The target is a diguanylate cyclase from Oceanospirillales.

Target sequence: MDIDFFKKYNDYYGHQSGDDALRQVAQTVKSTLRTSDRVFRYGGEELLILMPGSIGQQARICAERVRAAIEALQIPHIESDKGVLTVSIGVVESRVEAWQDLVKQADKALYQAKSQGRNQVTVADQL

Starting minibinder: SSIEESAKKLAKTLAKNAKEFDDDDDDEDEDDIVKILEEILEELFSSGNFALVLASLDGDDDD

Computed backbone of the complex, before any changes:
């Protein structure tokens, strides 16, 4: 019992904060999304989200809710400009006939969000 | 041209980096991730529109 409490405390504030932060972020993302949405770990410190039936502003609104929920966690992060953990998000909406460059377009939107100051959502359709 | 071909290509692309979280300890590996993604994407392409979203933790300095 004591060892378990100590480990949980260190995991929350510990030296390997990157993996613990991503896990907490993923749990927050899952609680923000609908059950039909699917979330995966993507690379080292990224998440992949697939949102069925999202059209118009629904994906942007949902991504903004995710961004805001993560900022509200107030996880200390000295490498962030804001001193707390934030996320940058790229969104691409797909139609059946426009799938071929989805990942590239999402990456481009994500890069643009980072370049424009981080902690924001960019939607590829507006590029 | 088929939805199956499109879903397979995208699933393979995503599976290079995608991994399920540890919410289920059954024997999952990279081949299982491709299969899961392919099935999801076939349903998404068949039902119409969807969104693909990439989120990245802000951590490194940049411009």
């Amino acid at each position: 019992m004591d060892i378990d409490f100590f480990k949980k405390y260190n995991d929350y504030y510990g030296h390997q904060s990157g993996d613990d932060a991503l896990r907490q972020v993923a749990q927050t993302v899952k609680s923000t999304l609908r059950t039909s949405d699917r979330v995966f770990r993507y690379g080292g410190e990224e998440l992949l989200i697939l949102m069925p039936g999202s059209i118009g502003q629904q994906a942007r609104i949902c991504a903004e809710r995710v961004r805001a929920a993560i900022e509200a966690l107030q996880i200390p992060h000295i490498e962030s400009d804001k001193g707390v953990l934030t996320v940058s998000i790229g969104v691409v909406e797909s139609r059946v006939e426009a799938w071929q460059d989805l990942v590239k377009q999402a990456d481009k939107a994500l890069y643009q969000a980072k370049s424009q100051g981080r902690n924001q959502v960019t939607v590829a359709d507006q590029l | 041209s088929s939805i199956e071909e499109s879903a397979k290509k995208l699933a393979k692309t995503l599976a290079k980096n995608a991994k399920e979280f540890d919410d289920d300890d059954d024997d999952e590996d990279e081949d299982d991730i491709v299969k899961i993604l392919e099935e999801i994407l076939e349903e998404l392409f068949s039902s119409g529109n969807f969104a693909l979203v990439l989120a990245s933790l802000d951590g490194d300095d940049d411009d």

Every structure and outcome here is computed, so binding is inferred from models and has not been measured.

## Step 1: N17Y and L52Q

N17Y in the binder's first helix and L52Q in its strand are together predicted to be very harmful. Binder N17 lay against target Y42, and binder L52 sat among target L48, L50 and V92. The variant cannot be placed reliably. A polar amide in that hydrophobic patch is a plausible cause, though the tyrosine may contribute.

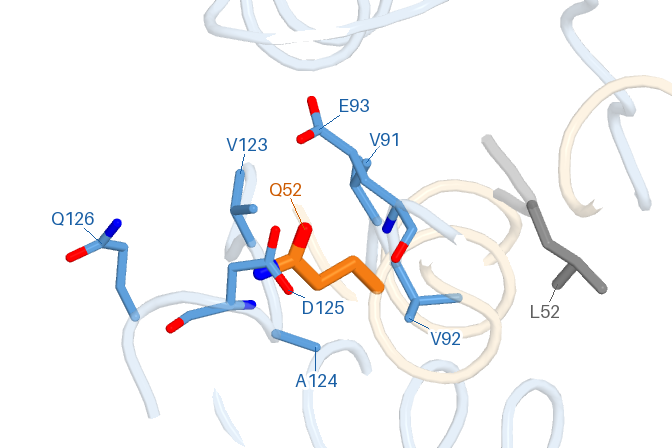
L52Q, with the variant laid onto the earlier pose, showing the old side chain in gray, the new in orange, and target residues including V91, V92 and E93 in blue. Each close-up shows one of several predicted models, with close polar atoms joined by dashes; only those that persist from model to model count as bonds in the text.

## Step 2: K19N, L44K and L52R

With K19N, L44K and L52R, the design is far less likely to bind, by the model, and has no dependable pose. Binder loop residue K19 made only a backbone hydrogen bond, to target R41. The leucines both had nonpolar partners, with second-helix L44 resting on target P52, so the cost of burying charge is the likelier problem.

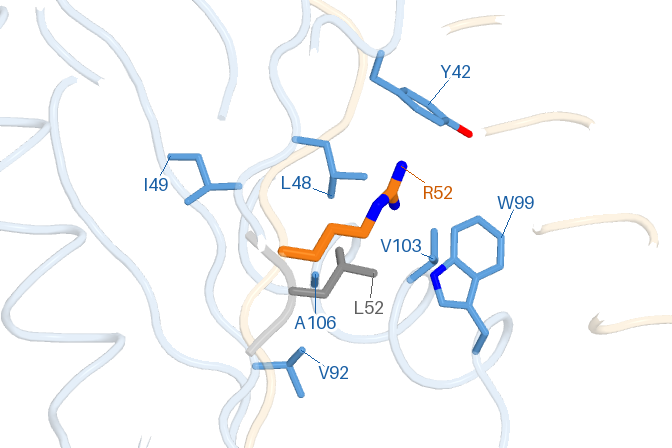
L52R with target L48, V92, W99 and V103.

## Step 3: L52N and A55N

The strand substitutions L52N and A55N are expected to hurt badly, leaving the starting design as the running best. The original residues made backbone hydrogen bonds to target V92 and L47, respectively, and the model now finds no convincing arrangement. Asparagine is polar and a poor strand former, so both burial and strand pairing may suffer.

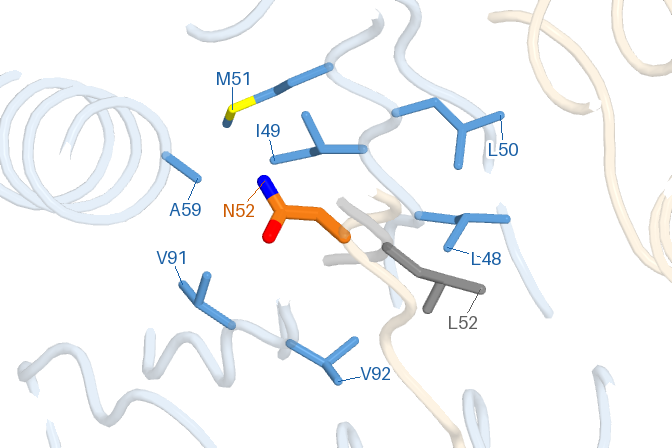
L52N with target L48, L50 and V92.

## Step 4: I40V, L44M and D58K

Combining I40V, L44M and D58K is predicted to be harmless but brings no gain, so the set is not kept. In the binder's second helix, V40 trades target F40 for L50, which binder M44 also reaches. Just past the strand, K58 gives up the aspartate's side-chain hydrogen bonds and puts positive charge near target R118. Gains in the helix might be offsetting a loss there.

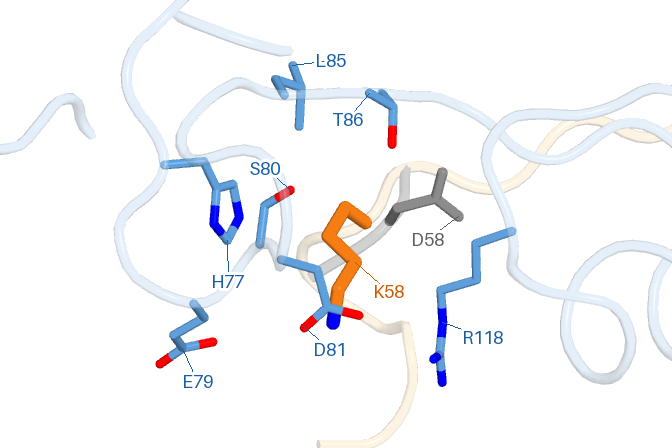
D58K with target S80, T86 and R118.

## Step 5: S6R and I40V

With S6R and I40V, the modelled interface improves, and this becomes the running best. In the first helix, binder R6 still lies on target W99 but lacks the serine's hydrogen bond. Binder V40 again shifts toward target L50, while binder L41, E43 and L44 gain contacts with target L50, P52 and M51, respectively. The smaller valine may let the second helix settle differently, although neither substitution is tested alone.

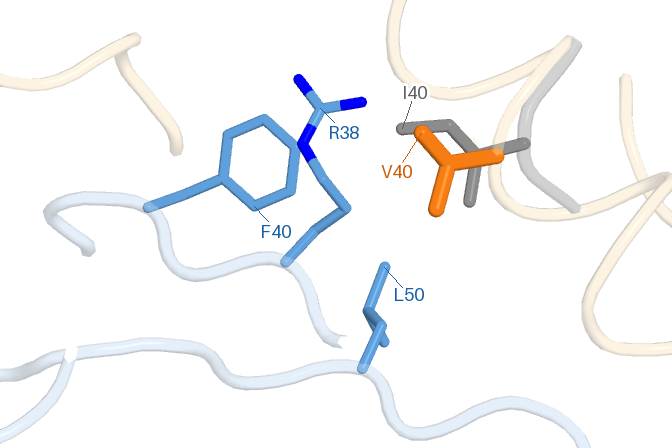
I40V with target R38, F40 and L50.

## Step 6: K19R, D61S and D63Q

Adding K19R, D61S and D63Q is predicted to be helpful, and all three are carried into the running best. Binder R19 keeps the backbone bond to target R41. In the binder's tail, D61 formed a salt bridge with target R118 and D63 sat near the like charge of target E46, whereas neither replacement holds a lasting contact. Relief of repulsion may outweigh the lost bridge.

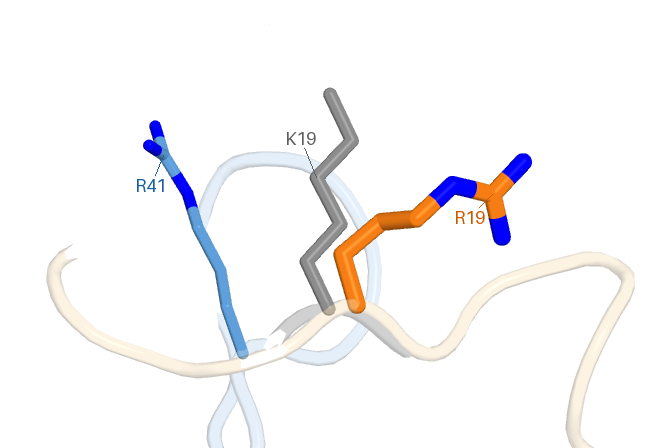
K19R with target R41.

## Step 7: N17K and L52F

N17K and L52F leave the modelled interaction about as strong as before and are not adopted. Binder K17 preserves the contacts with target Y42 and G43. Binder F52 keeps the leucine's partners and extends to target V103 and A106. The pocket apparently accepts a larger hydrophobic group without rewarding it.

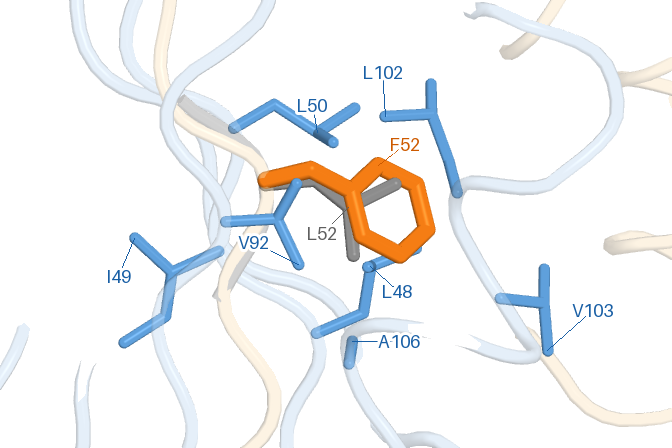
L52F with target L48, L50, L102, V103 and A106.

## Step 8: L14I, F45M and V53I

The modelled interface deteriorates sharply with L14I, F45M and V53I. Binder I14 in the first helix and I53 in the strand keep their predecessors' partners, but second-helix M45 loses target V96 while retaining W99. Binder K9, I33 and V40 lose contacts too, suggesting that these conservative-looking substitutions disturb the seating of both helices.

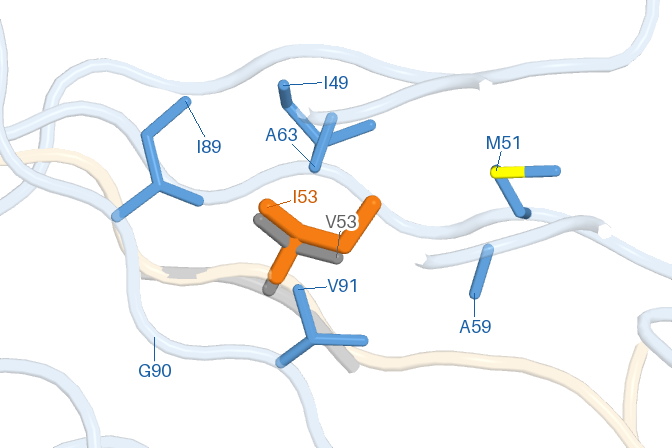
V53I with target I49, M51 and V91.

## Step 9: N17K, S56Y and D62S

N17K, S56Y and D62S are expected neither to help nor to hurt, so the running best stands. On the binder's strand, Y56 exchanges the serine's hydrogen bond to target K114 for one to target E45, perhaps an even trade. Binder K17 behaves as before, and tail position 62 has no stable partner with either side chain.

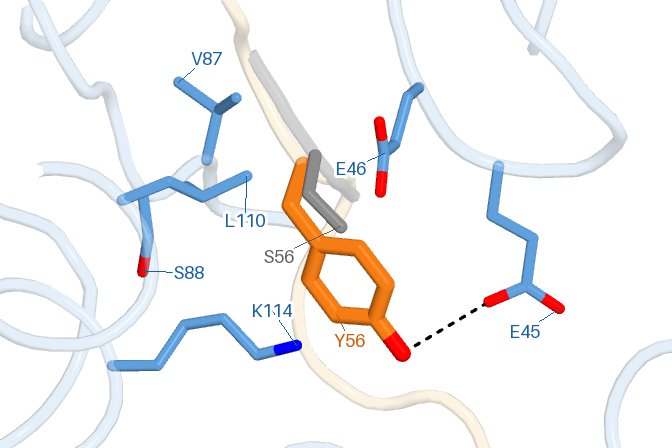
S56Y with target E45, E46, L110 and K114.

## Step 10: E20S and D58P

The modelled interaction gets weaker with the loop substitutions E20S and D58P. Binder E20 only grazed target F40, so serine has little to lose. Binder D58, however, hydrogen-bonded to target T86 and S88 and to the backbone of target V87, S88 and N119. Proline, with neither carboxylate nor backbone NH, merely touches target H77, which probably explains the decline.

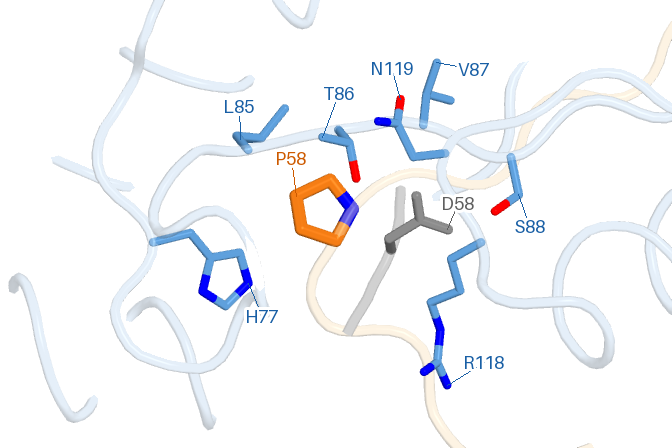
D58P with target H77, T86, S88 and N119.

## Step 11: A18F, L37Y and S47N

Together, A18F, L37Y and S47N are predicted to be strongly harmful. In the binder's loop, F18 meets target F40 where alanine met target Y42. In the second helix, Y37 adds target L48, while N47 loses the serine's hold on target P52 and G53. Binder F21 and I33 both leave target F40, so the new rings may be crowding them out.

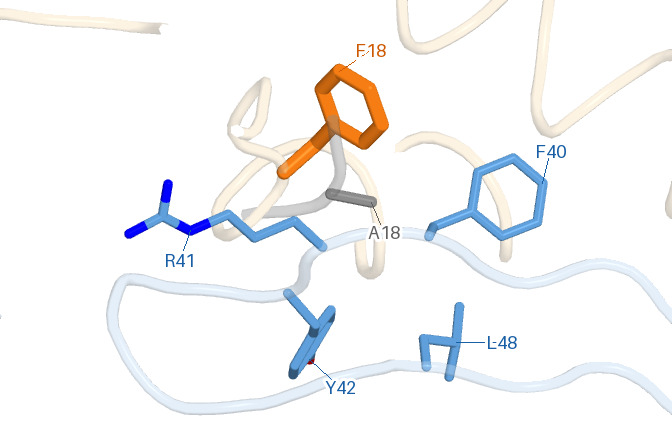
A18F with target F40, Y42 and L48.

## Step 12: R19Y, I36L and D58E

R19Y, I36L and D58E make binding much less likely, by the model. Binder Y19 adds a contact with target R41, and second-helix L36 stays on target F40, though binder I33 loses it. Binder E58 gains a salt bridge to target R118 but drops the side-chain hydrogen bonds to target T86, V87 and S88. Glutamate may be too long for that niche, yet lysine was tolerated in step 4, so the other substitutions could share the blame.

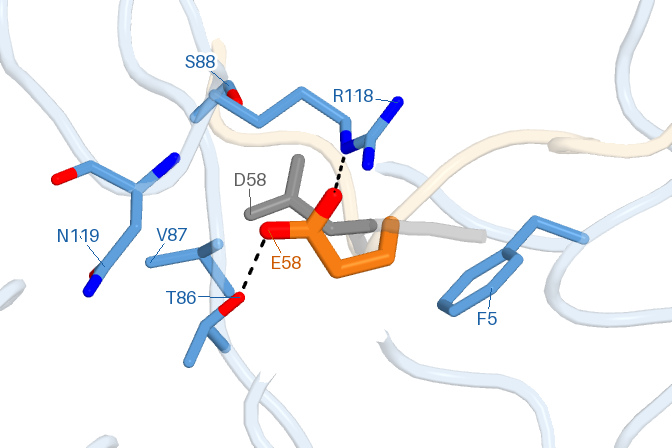
D58E with target T86, S88, R118 and N119.

## Step 13: A18G, D22S and L52K

A18G, D22S and L52K are expected to hurt severely, and no trustworthy pose emerges. In the binder's loop, A18 rested on target Y42 and D22 only brushed target K30. Glycine may loosen that loop, but the stronger suspect is lysine at binder position 52, where leucine was nestled among target L48, L50 and L102.

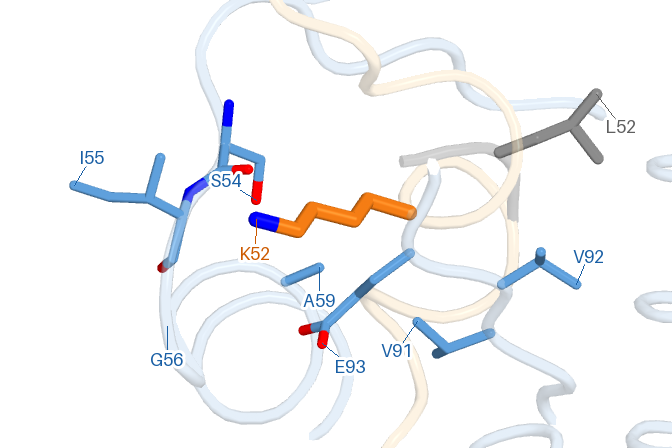
L52K, with the variant laid onto the earlier pose, alongside target V91, V92 and E93.

## Step 14: R6I, F45V and A55H

Under R6I, F45V and A55H, the modelled interaction gets much weaker. Binder I6 moves from target W99 to V96, and the short V45 holds neither, so the tryptophan loses a partner from each helix. On the strand, binder H55 keeps its backbone bond but brings a polar ring against target I49 and I89. Either disturbance could be costly.

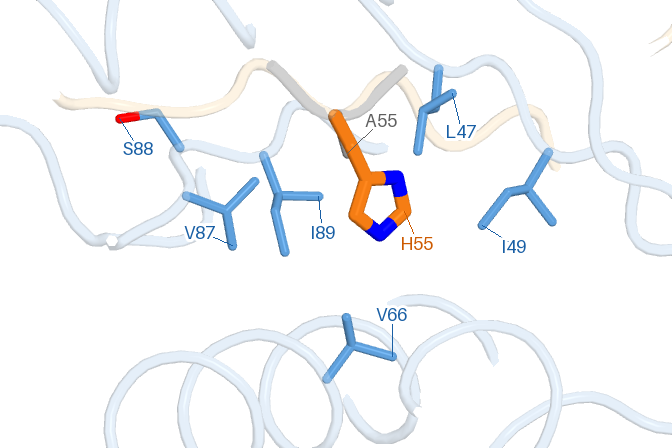
A55H with target L47, I49 and I89.

## Step 15: V40A and L54V

The pair V40A and L54V is predicted to be harmful. Binder A40 touches target F40 in place of R38 and L50. On the strand, binder V54 keeps target A106 and picks up L110 but no longer reaches Y42, L48 or D107. The shorter side chains probably leave space that new contacts along the second helix do not make up for.

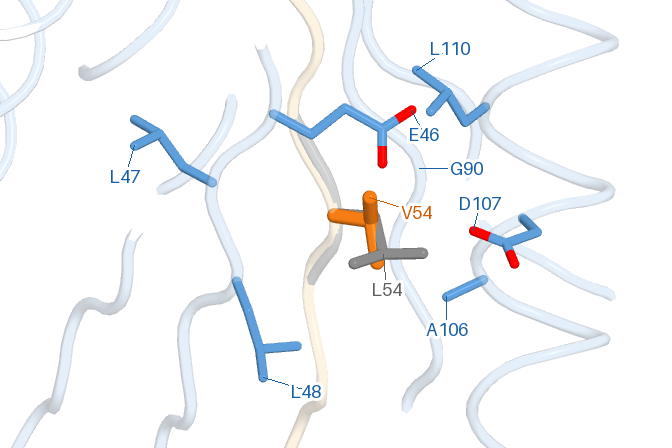
L54V with target L48, A106, D107 and L110.

## Step 16: E43W, A51L and D58N

With E43W, A51L and D58N, the modelled interface deteriorates. Second-helix W43 lies more fully on target P52, and binder L51 in the strand adds target S54, A59 and V91. Binder N58 still hydrogen-bonds to target T86 and S88 but loses the bonds to the backbone of target V87, S88 and N119. An amide may suit that site less well than a carboxylate, or the added bulk may displace the second helix, which sheds some contacts.

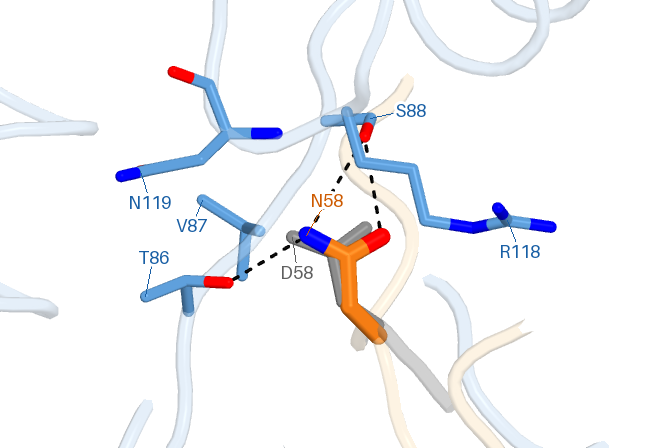
D58N with target T86, V87, S88 and N119.

## Step 17: N17Q, F50Y and A55L

By the model, N17Q, F50Y and A55L leave binding about equally likely, and none is retained. Binder Q17 keeps the asparagine's contacts. On the binder's strand, Y50 adds a hydrogen bond to the backbone of target R95, and L55 reaches target V25, L47, V87 and I89. There seems to be room for a nonpolar side chain there, but the contacts do not explain the lack of gain.

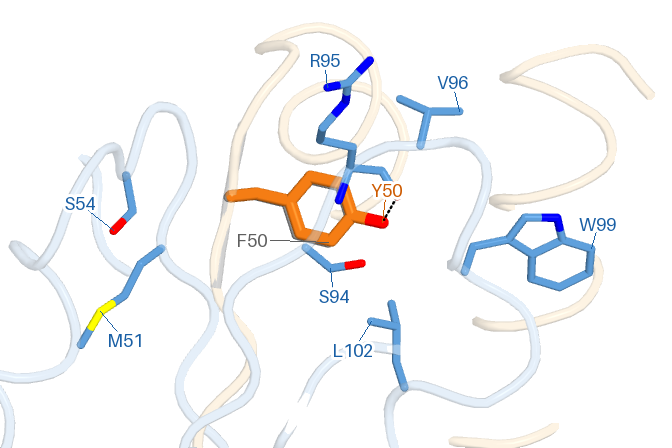
F50Y with target S94, R95, V96 and L102.

## Step 18: L10F and F45M

L10F with F45M is expected to hurt greatly. In the binder's first helix, F10 leaves target W99 for L102 and V103, while binder K9 and L14 lose target W99 and Y42, respectively. Binder M45 again lets go of target V96. The helices probably depend on a close fit around the tryptophan, although the effects of the two substitutions cannot be separated.

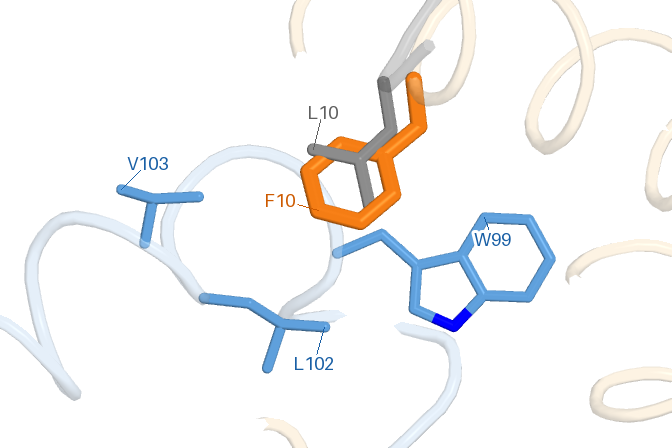
L10F with target W99, L102 and V103.

## Step 19: L44M, L52F and D60L

L44M, L52F and D60L are predicted to be harmless, without displacing the running best. Binder M44 loses target M51, and binder F52 again extends to target V103 and A106. In the tail, L60 removes a like charge near target E79 and touches target E45 and H77. Removing an acidic tail residue therefore does not guarantee a predicted gain.

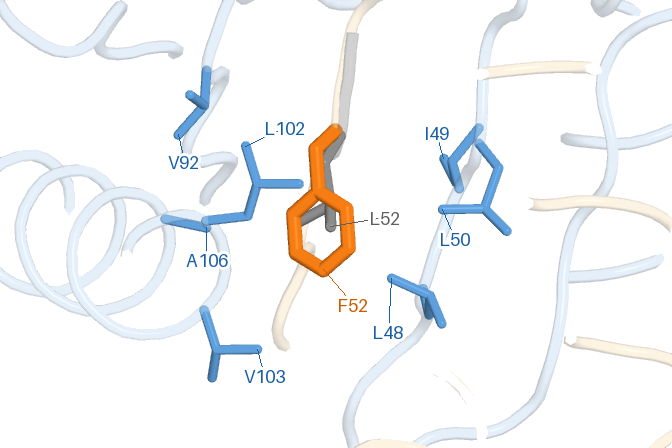
L52F with target L48, L50, V92, V103 and A106.

## The overall best design

The best design carries S6R, K19R, I40V, D61S and D63Q: SSIEERAKKLAKTLAKNAREFDDDDDDEDEDDIVKILEEVLEELFSSGNFALVLASLDGDSDQ

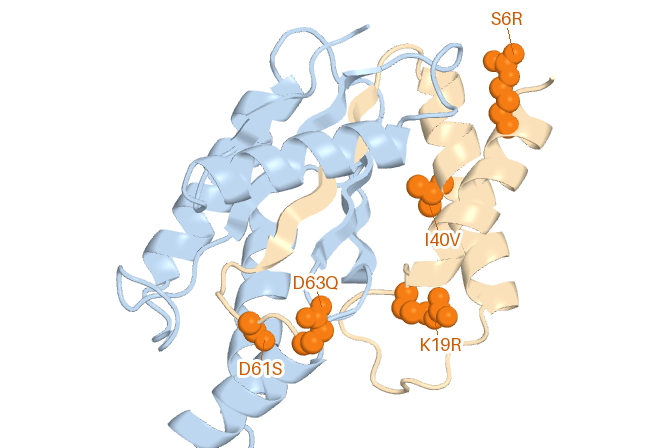
The whole final complex, with the target in pale blue, the binder in pale orange, and side chains that differ from the start as orange spheres.

## What this target wants from a binder

The predictions favor a binder strand, positions 50 to 57, whose backbone pairs with target strands on both sides. Binder position 52 should be hydrophobic: leucine or phenylalanine fits against target L48, L50 and L102, whereas every variant with a polar or charged residue there lacks a reliable pose. Valine at binder position 53 and leucine at 54 are best kept. Tyrosine is tolerated at 50 and 56, as is leucine at 55, while variants with asparagine or histidine at 55 fare badly.

In the binder's helices, the models favor L10 and F45 around target W99, L14 against target Y42, and aliphatic side chains over target F40. Every variant replacing F45 is predicted to be much worse, as is the one with aromatic rings at binder positions 18 and 37. Valine at binder position 40 is favored together with arginine at 6.

Beyond the strand, binder D58 makes the fullest hydrogen-bond network around target T86 and S88. Variants with proline, glutamate or asparagine there lose ground, and the one with lysine only breaks even. Neutral polar residues at binder positions 61 and 63 are favored alongside R19. Because the substitutions all came in groups, each single-position preference remains an inference.